The binder in this run covered a loop-rich patch on a SLOG family protein from Cyanophyceae, a surface where aromatic side chains lie among basic residues and stretches of exposed backbone. All structures and binding effects described here were computed by a model, and none was measured.

Target sequence: MKSAFFTGHRTIPRSVIPGIEQLVAIANKQGVEHFYIGMALGTDQLTAQILSKMQLPWTAVVPCRDQDKFWSQSQKQKYHHILSLAPDKIYLADKYYTGCLNQRNLWMINNSQLCLSVWDGRQHGGTFHAVNQARRKNLTIINFHPQKHLIEPVSIQLSLF

Starting design, a 69-residue minibinder: QSPYSSEGRTDDEKKALLAQFLREAGFSPSEIARLVRHFEPEAIAFILDAIPRDPAEVIRILRKVLAEL

Here is the predicted structure of the unmutated complex.
């Protein structure tokens, strides 16, 4: 089964929806049959809603059951609603622990052939880290730039550890 | 508006802001170090964004987390 995962900024305008739809269409043309969504705020949850509306198969990959403990009440309500739409769910841990967000990303990377990103090319933050890890694992990466509104090649300069 | 906004901040800036909030809230240097080490920068961003909504609730949750570490 060929699978893809999404990663992207937690703060994004709704104007990116056509770009996310383009990423999904490209993935489908490349034979992707399943999507993994990490359920973070922003790109992840918006994409989950889009996939559900399209009736496409996806799995929520949740780093810990208490992921939302510092989220606002409205964010928690929306999160649990979107989670209820997931055809399948994986909870990697009961509670937050140091590194659990990265372990969620590694799980999706290890179970996918495609990384679909909503990323403005910044060289910091969770999206950069996830894209960088996907590149190191030789996943194909297809990016939508949320300000340029373009599908464009990903160029990542690897940093030394 | 909020001095604790996580928007546009580096990982180190987020850690520094959390440490500043915790100092002002009366956490010890040892407690601050444990919390900053425990939370990844993405999780720190959520904590920072929660502060303006309800700083007392954030403190209560973080005290509970410390008790469990």
């Amino acid at each position: 089964m060929k699978s893809a995962f999404f990663t992207g900024h937690r703060t994004i305008p709704r104007s990116v929806i056509p770009g996310i739809e383009q990423l999904v269409a490209i993935a489908n043309k490349q034979g992707v049959e399943h999507f993994y969504i990490g359920m973070a705020l922003g790109t992840d949850q918006l994409t989950a809603q889009i996939l559900s509306k399209m009736q496409l198969p996806w799995t929520a990959v949740v780093p810990c059951r208490d992921q939302d403990k510092f989220w606002s009440q409205s964010q928690k309500q929306k999160y649990h609603h979107i989670l209820s739409l997931a055809p399948d769910k994986i909870y990697l841990a009961d509670k937050y622990y140091t590194g659990c967000l990265n372990q969620r990303n590694l799980w999706m990377i290890n179970n996918s052939q495609l990384c679909l990103s909503v990323w403005d090319g910044r060289q910091h933050g969770g999206t950069f880290h996830a894209v960088n890890q996907a590149r190191r694992k030789n996943l194909t990466i297809i990016n939508f730039h949320p300000q340029k509104h373009l599908i464009e090649p990903v160029s990542i300069q690897l940093s030394l550890f | 508006q909020s001095p604790y906004s996580s928007e546009g901040r580096t990982d180190d800036e987020k850690k520094a802001l959390l440490a500043q909030f915790l100092r002002e809230a009366g956490f010890s240097p040892s407690e601050i170090a444990r919390l900053v080490r425990h939370f990844e920068p993405e999780a720190i961003a959520f904590i920072l964004d929660a502060i303006p909504r309800d700083p007392a609730e954030v403190i209560r949750i973080l005290r509970k987390v410390l008790a469990e570490l």

Each trial introduced mutations into the baseline, meaning the best design up to that point, and was compared with it. Mutations always refer to binder residues.

## Trial 1: positions 38 and 40

The opening trial combined H38→I + E40→Y. H38, in helix 2, rested against target Y96 and made a backbone hydrogen bond to T98. E40, in the following loop, lay against target G99 and hydrogen-bonded to Y96 and the L101 backbone.

Predicted binding was far weaker, and the model could not place the binder reliably. Two polar residues had given way to bulky, more hydrophobic ones, which may have disrupted the hydrogen bonding, although neither could be singled out.

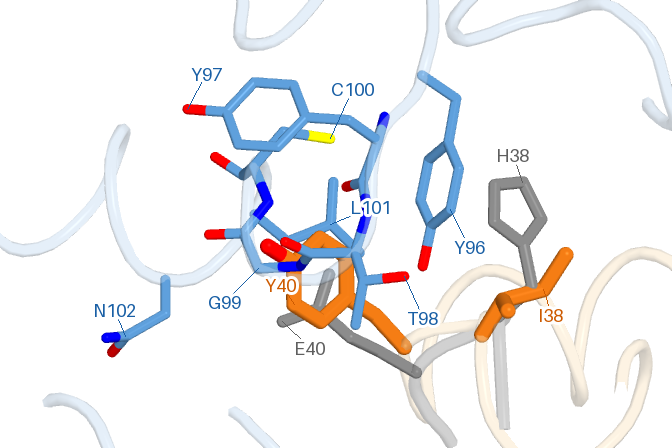
H38→I + E40→Y overlaid on the baseline pose near target Y96 to N102, with old side chains gray, new ones orange and target residues blue. Only one of the repeated predictions is pictured each time, with dashes for its possible hydrogen bonds; a bond that most other predictions lack is treated as absent in the text.

## Trial 2: positions 42 and 43

E42→D + A43→Q altered the start of helix 3. E42 had touched target R10 and L101, with a backbone hydrogen bond to R10, while A43 sat against target Y96.

By the model, this variant was much less likely to bind. The binder shifted: D42 kept only L101, Q43 grazed W71, and binder H38 and F39 both left Y96. Glutamine may have been too large for alanine's space, or aspartate too short.

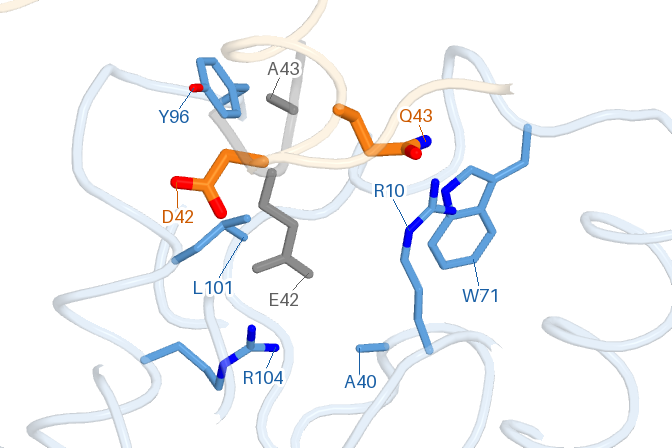
E42→D + A43→Q with target R10, W71, Y96 and L101.

## Trial 3: positions 38 and 42

Next came H38→T + E42→Q, replacing the histidine beside target Y96 and T98 and the glutamate beside target R10 and L101.

Predicted binding fell sharply, and no dependable pose emerged. Threonine offers less surface to a tyrosine ring, and glutamine gives up a negative charge near an arginine. Either could have mattered.

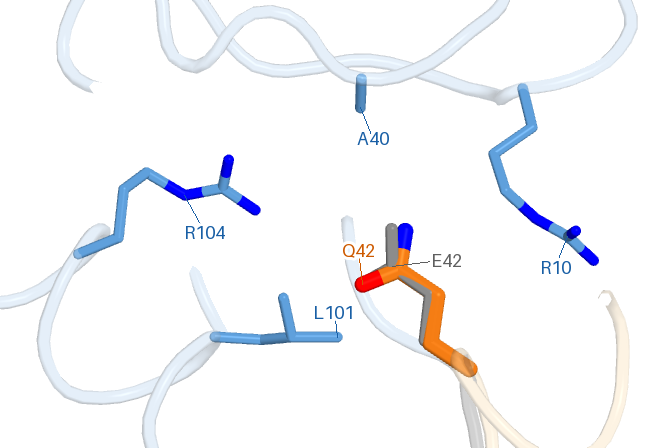
E42→Q with target R10, L101 and R104.

## Trial 4: positions 7 and 47

In E7→Q + I47→A, the loop residue E7 had no lasting contact with the target, whereas I47 in helix 3 pressed on target F70.

The result was far weaker predicted binding, with the binder's position left uncertain. Trimming isoleucine plausibly removed hydrophobic cover from F70, though the lost charge at position 7 may have contributed.

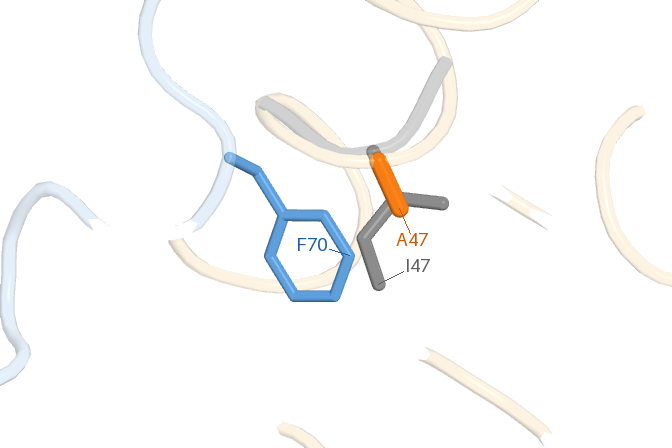
I47→A overlaid on the baseline pose beside target F70.

## Trial 5: positions 14 and 65

K14→L + V65→I changed helices 1 and 4. K14 held a positive charge close to target R10, and V65 only brushed target K69.

The model rated this design much more likely to bind, and it became the baseline. L14 made no persistent contact, but the larger I65 reached F70. Binder S6 and D11 gained hydrogen bonds to target R10 and H129, respectively, and binder E7 paired with R122, while binder F46 left R10. Removing the repulsive lysine probably let the binder's N-terminal segment settle against the target, although the added packing may share the credit.

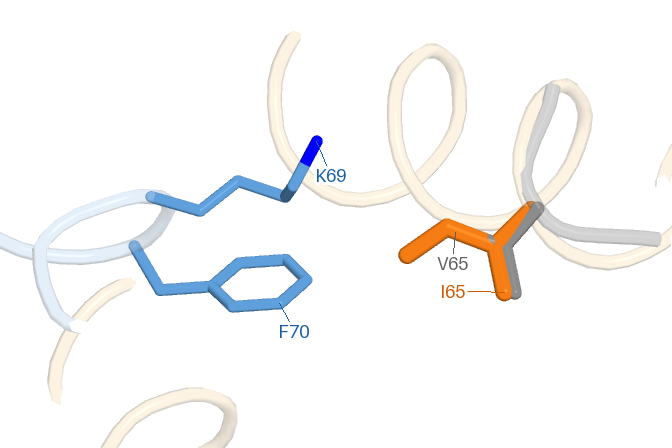
V65→I with target K69 and F70.

## Trial 6: positions 9 and 50

R9→M + A50→S replaced a loop arginine with a backbone hydrogen bond to target H124, and a helix 3 alanine that now touched target F70.

Predicted binding was weaker. M9 lost the hydrogen bond and scarcely reached H124, while S50 stayed on F70. The loop may have loosened, or the serine hydroxyl may have suited the aromatic ring poorly.

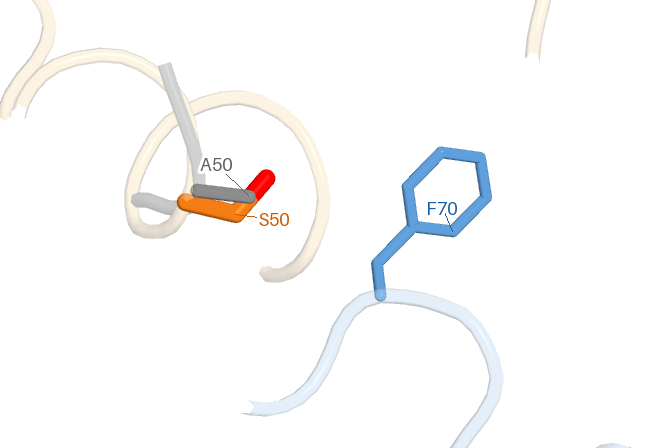
A50→S beside target F70.

## Trial 7: positions 40 and 58

This trial paired E40→L + V58→M. In the baseline, E40 hydrogen-bonded to target Y96 and to the backbone from G99 through N102. V58, in helix 4, made no regular target contact.

The variant was far less likely to bind, by the model, which found no trustworthy placement. A carboxylate can accept hydrogen bonds from a run of backbone NH groups and leucine cannot, making position 40 the likelier cause.

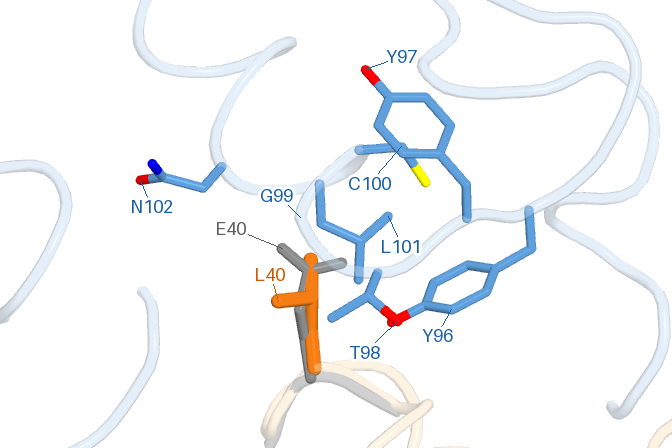
E40→L overlaid on the baseline pose near target Y96 to N102.

## Trial 8: positions 9 and 62

R9→K + L62→I made two conservative swaps, at the arginine bonded to target H124 and at a helix 4 leucine lying on target F70.

Predicted binding weakened. I62 still met F70, but binder A50 no longer did, and K9 made only glancing contact with H124. Lysine and methionine both lost the backbone bond, hinting that arginine supported the loop's shape in a way that charge alone did not.

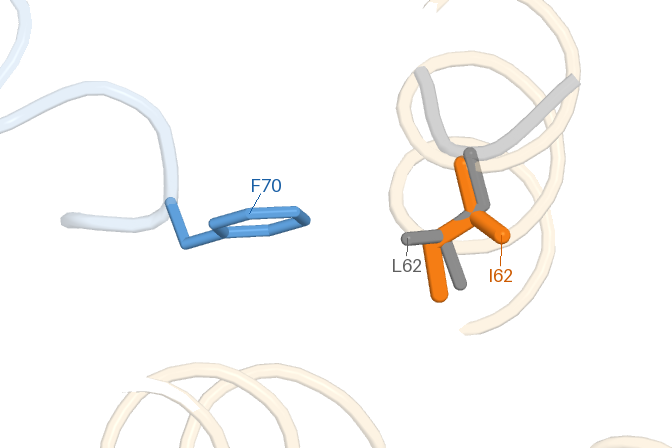
L62→I beside target F70.

## Trial 9: positions 50 and 53

A50→E + R53→E put two acids into helix 3. A50 had touched target F70, and R53 had hydrogen-bonded to the F70 backbone while leaning on S72.

A large drop in predicted binding followed, with no convincing pose. Glutamate cannot donate arginine's hydrogen bond, and at position 50 it would bring a charge against a hydrophobic ring. Both are plausible causes.

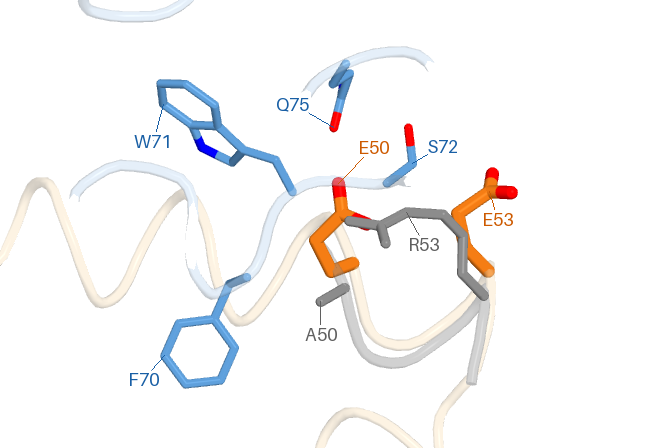
A50→E + R53→E with target F70, W71, S72 and Q75.

## Trial 10: positions 6 and 38

With S6→E + H38→N, the binder exchanged a loop serine hydrogen-bonded to target R10, along with the histidine that engaged target Y96 and T98.

The model judged binding much less likely and could not settle on an arrangement. An acid near R10 might seem attractive, but glutamate may not have fitted serine's space. Asparagine, meanwhile, lacks histidine's ring for packing.

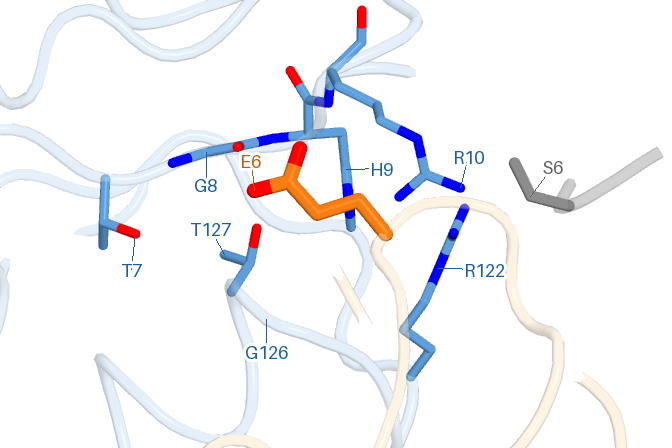
S6→E overlaid on the baseline pose near target H9, R10 and R122.

## Trial 11: positions 38 and 46

H38→L + F46→L substituted leucine for two rings: H38, which lay on target Y96 and bonded to T98, and F46 in helix 3, which lay on target W71.

Predicted binding came out weaker. L38 kept Y96 and the backbone bond to T98 but lost the side-chain bond, and L46 only skimmed its neighbors. Salt bridges from binder E7 to target R122 and from binder E42 to target R104 also disappeared. Leucine apparently supplied neither the polar contact at 38 nor a close fit at 46.

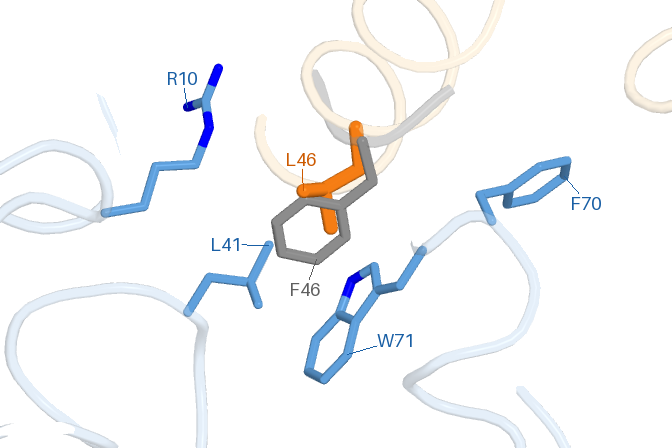
F46→L with target R10, L41, F70 and W71.

## Trial 12: positions 30 and 46

The mutations here were S30→E + F46→D. S30, in helix 2, had no consistent target contact, and F46 rested on target W71.

Predicted binding was stronger, so both mutations entered the baseline. D46 formed a salt bridge with R10 and a hydrogen bond to W71 while still packing against it. Binder A45 reached R10 and binder H38 gained a backbone bond to Y96, though binder A50 and I65 left F70. E30 stayed clear of the target, so aspartate probably drove the gain by satisfying both the arginine and the tryptophan, though it was not tested alone.

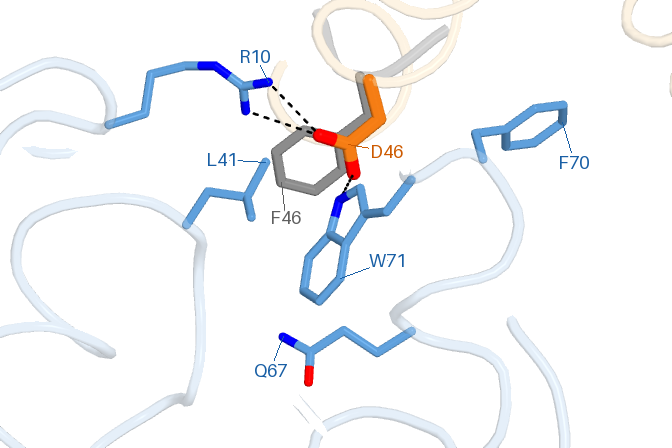
F46→D with target R10, Q67, F70 and W71.

## Trial 13: positions 39 and 61

F39→L + I61→M changed a loop phenylalanine touching target F70 and Y96, and a helix 4 isoleucine touching target K69 and F70.

Predicted binding was essentially unchanged, and the baseline was kept. M61 preserved its contacts, while L39 retained only a light touch on Y96. Binder L62 left F70, but I65 returned to it and E40 packed against Y96, so the rearrangements may have cancelled out.

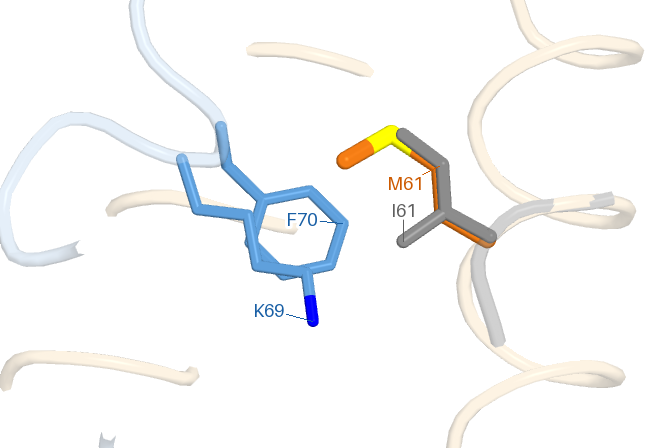
I61→M with target K69 and F70.

## Trial 14: positions 10 and 40

T10→Y + E40→Y placed tyrosines in two binder loops. T10 had lain against target H124, and E40 had bonded to target Y96 and the G99 to N102 backbone.

By the model, binding became less likely. Y10 stayed on H124, and binder G8 gained a backbone bond to it. Y40 packed on L101 and N102 but kept only its backbone bond to Y96. Packing seemingly could not replace the carboxylate's hydrogen bonds, consistent with the earlier losses at this position.

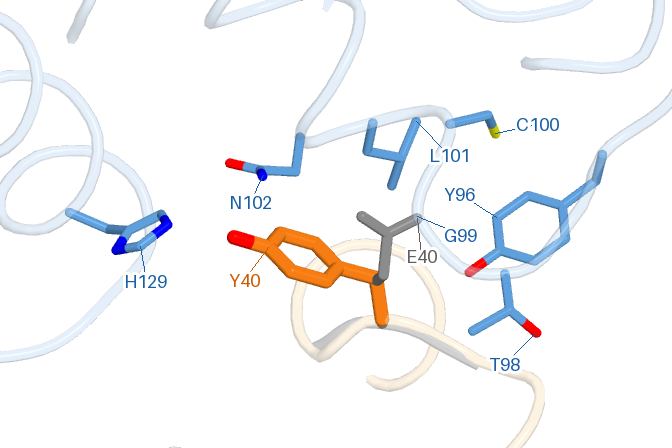
E40→Y with target Y96, G99, C100, L101 and N102.

## Trial 15: positions 38 and 46

H38→E + D46→E replaced the histidine contacting target Y96 and T98, and lengthened the acid that linked target R10 and W71.

This pair gave weaker predicted binding. E38 held T98 but lost Y96, and E46 held W71 but lost the R10 salt bridge. Binder T10 also left target H124. The longer acid probably misplaced its charge, although the missing histidine ring could have mattered too.

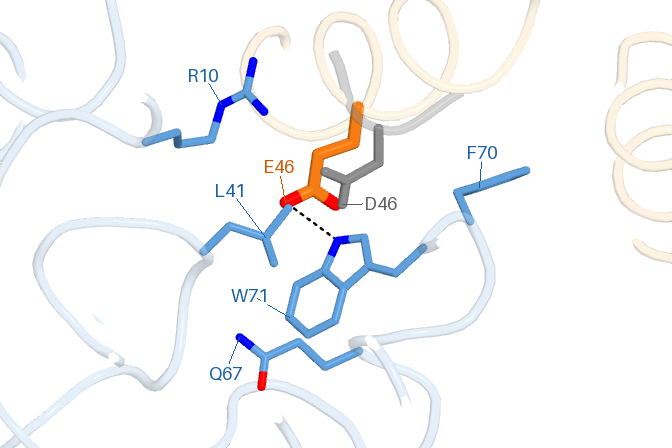
D46→E with target R10, F70 and W71.

## Trial 16: positions 46 and 47

D46→Q + I47→L altered neighbors in helix 3: the aspartate engaging target R10 and W71, and the isoleucine on target F70.

The variant was less likely to bind, according to the model. L47 kept F70 and Q46 kept W71, but the salt bridge was gone, and binder H38 lost hydrogen bonds to Y96 and T98. As with glutamate, holding W71 without pairing with R10 appeared to fall short.

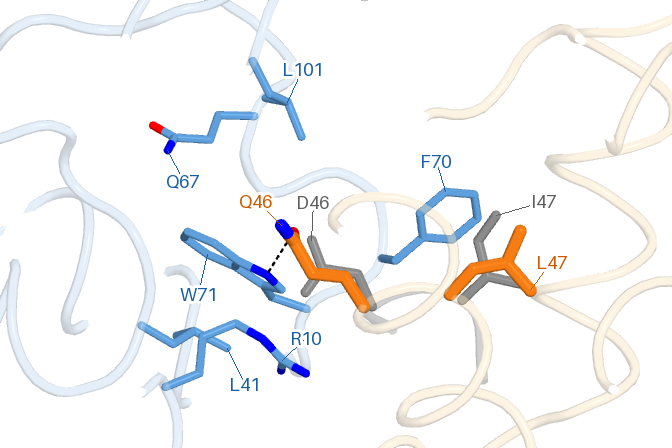
D46→Q + I47→L with target R10, F70 and W71.

## The resulting design

The best design came from trial 12 and carried K14→L + S30→E + F46→D + V65→I. Its interface was modelled with confidence, and its predicted binding was far stronger than that of the starting design.

Final sequence: QSPYSSEGRTDDELKALLAQFLREAGFSPEEIARLVRHFEPEAIADILDAIPRDPAEVIRILRKILAEL

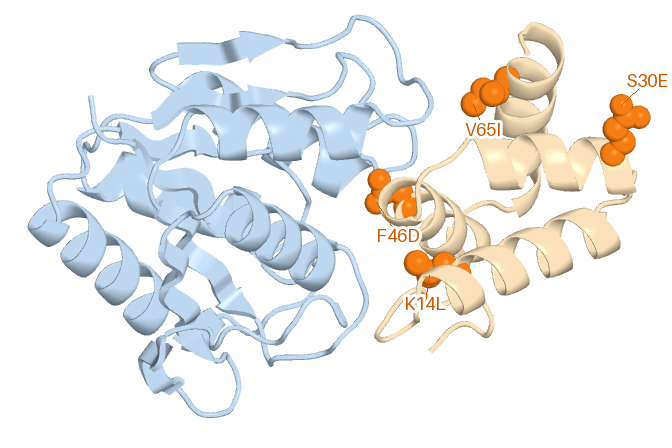
The final complex, with the target pale blue, the binder pale orange and side chains that differ from the start as orange spheres.

## What this target wants

Because mutations came in pairs, preferences at single positions remain inferences. Around target R10, the predictions favor well-placed negative charge: aspartate at binder position 46, which also bonded to W71, alongside binder D49, with no lysine at 14. Nearby, glutamate at 42 paired with target R104.

Along target Y96 to N102, they favor glutamate at binder position 40 to hydrogen-bond to the backbone, histidine at 38 to combine packing with hydrogen bonding, and a small residue at 43. Target K69 and F70 suit hydrophobic cover from binder positions 39, 47, 61, 62 and 65, with leucine at 39 and methionine at 61 tolerated together. Arginine is favored at 53, bonding to the F70 backbone, and at 9, near target H124.

The predictions argue against hydrophobic or aromatic replacements at binder position 40, longer polar side chains or leucine at 46, alanine at 47, and polar residues at 50 against target F70.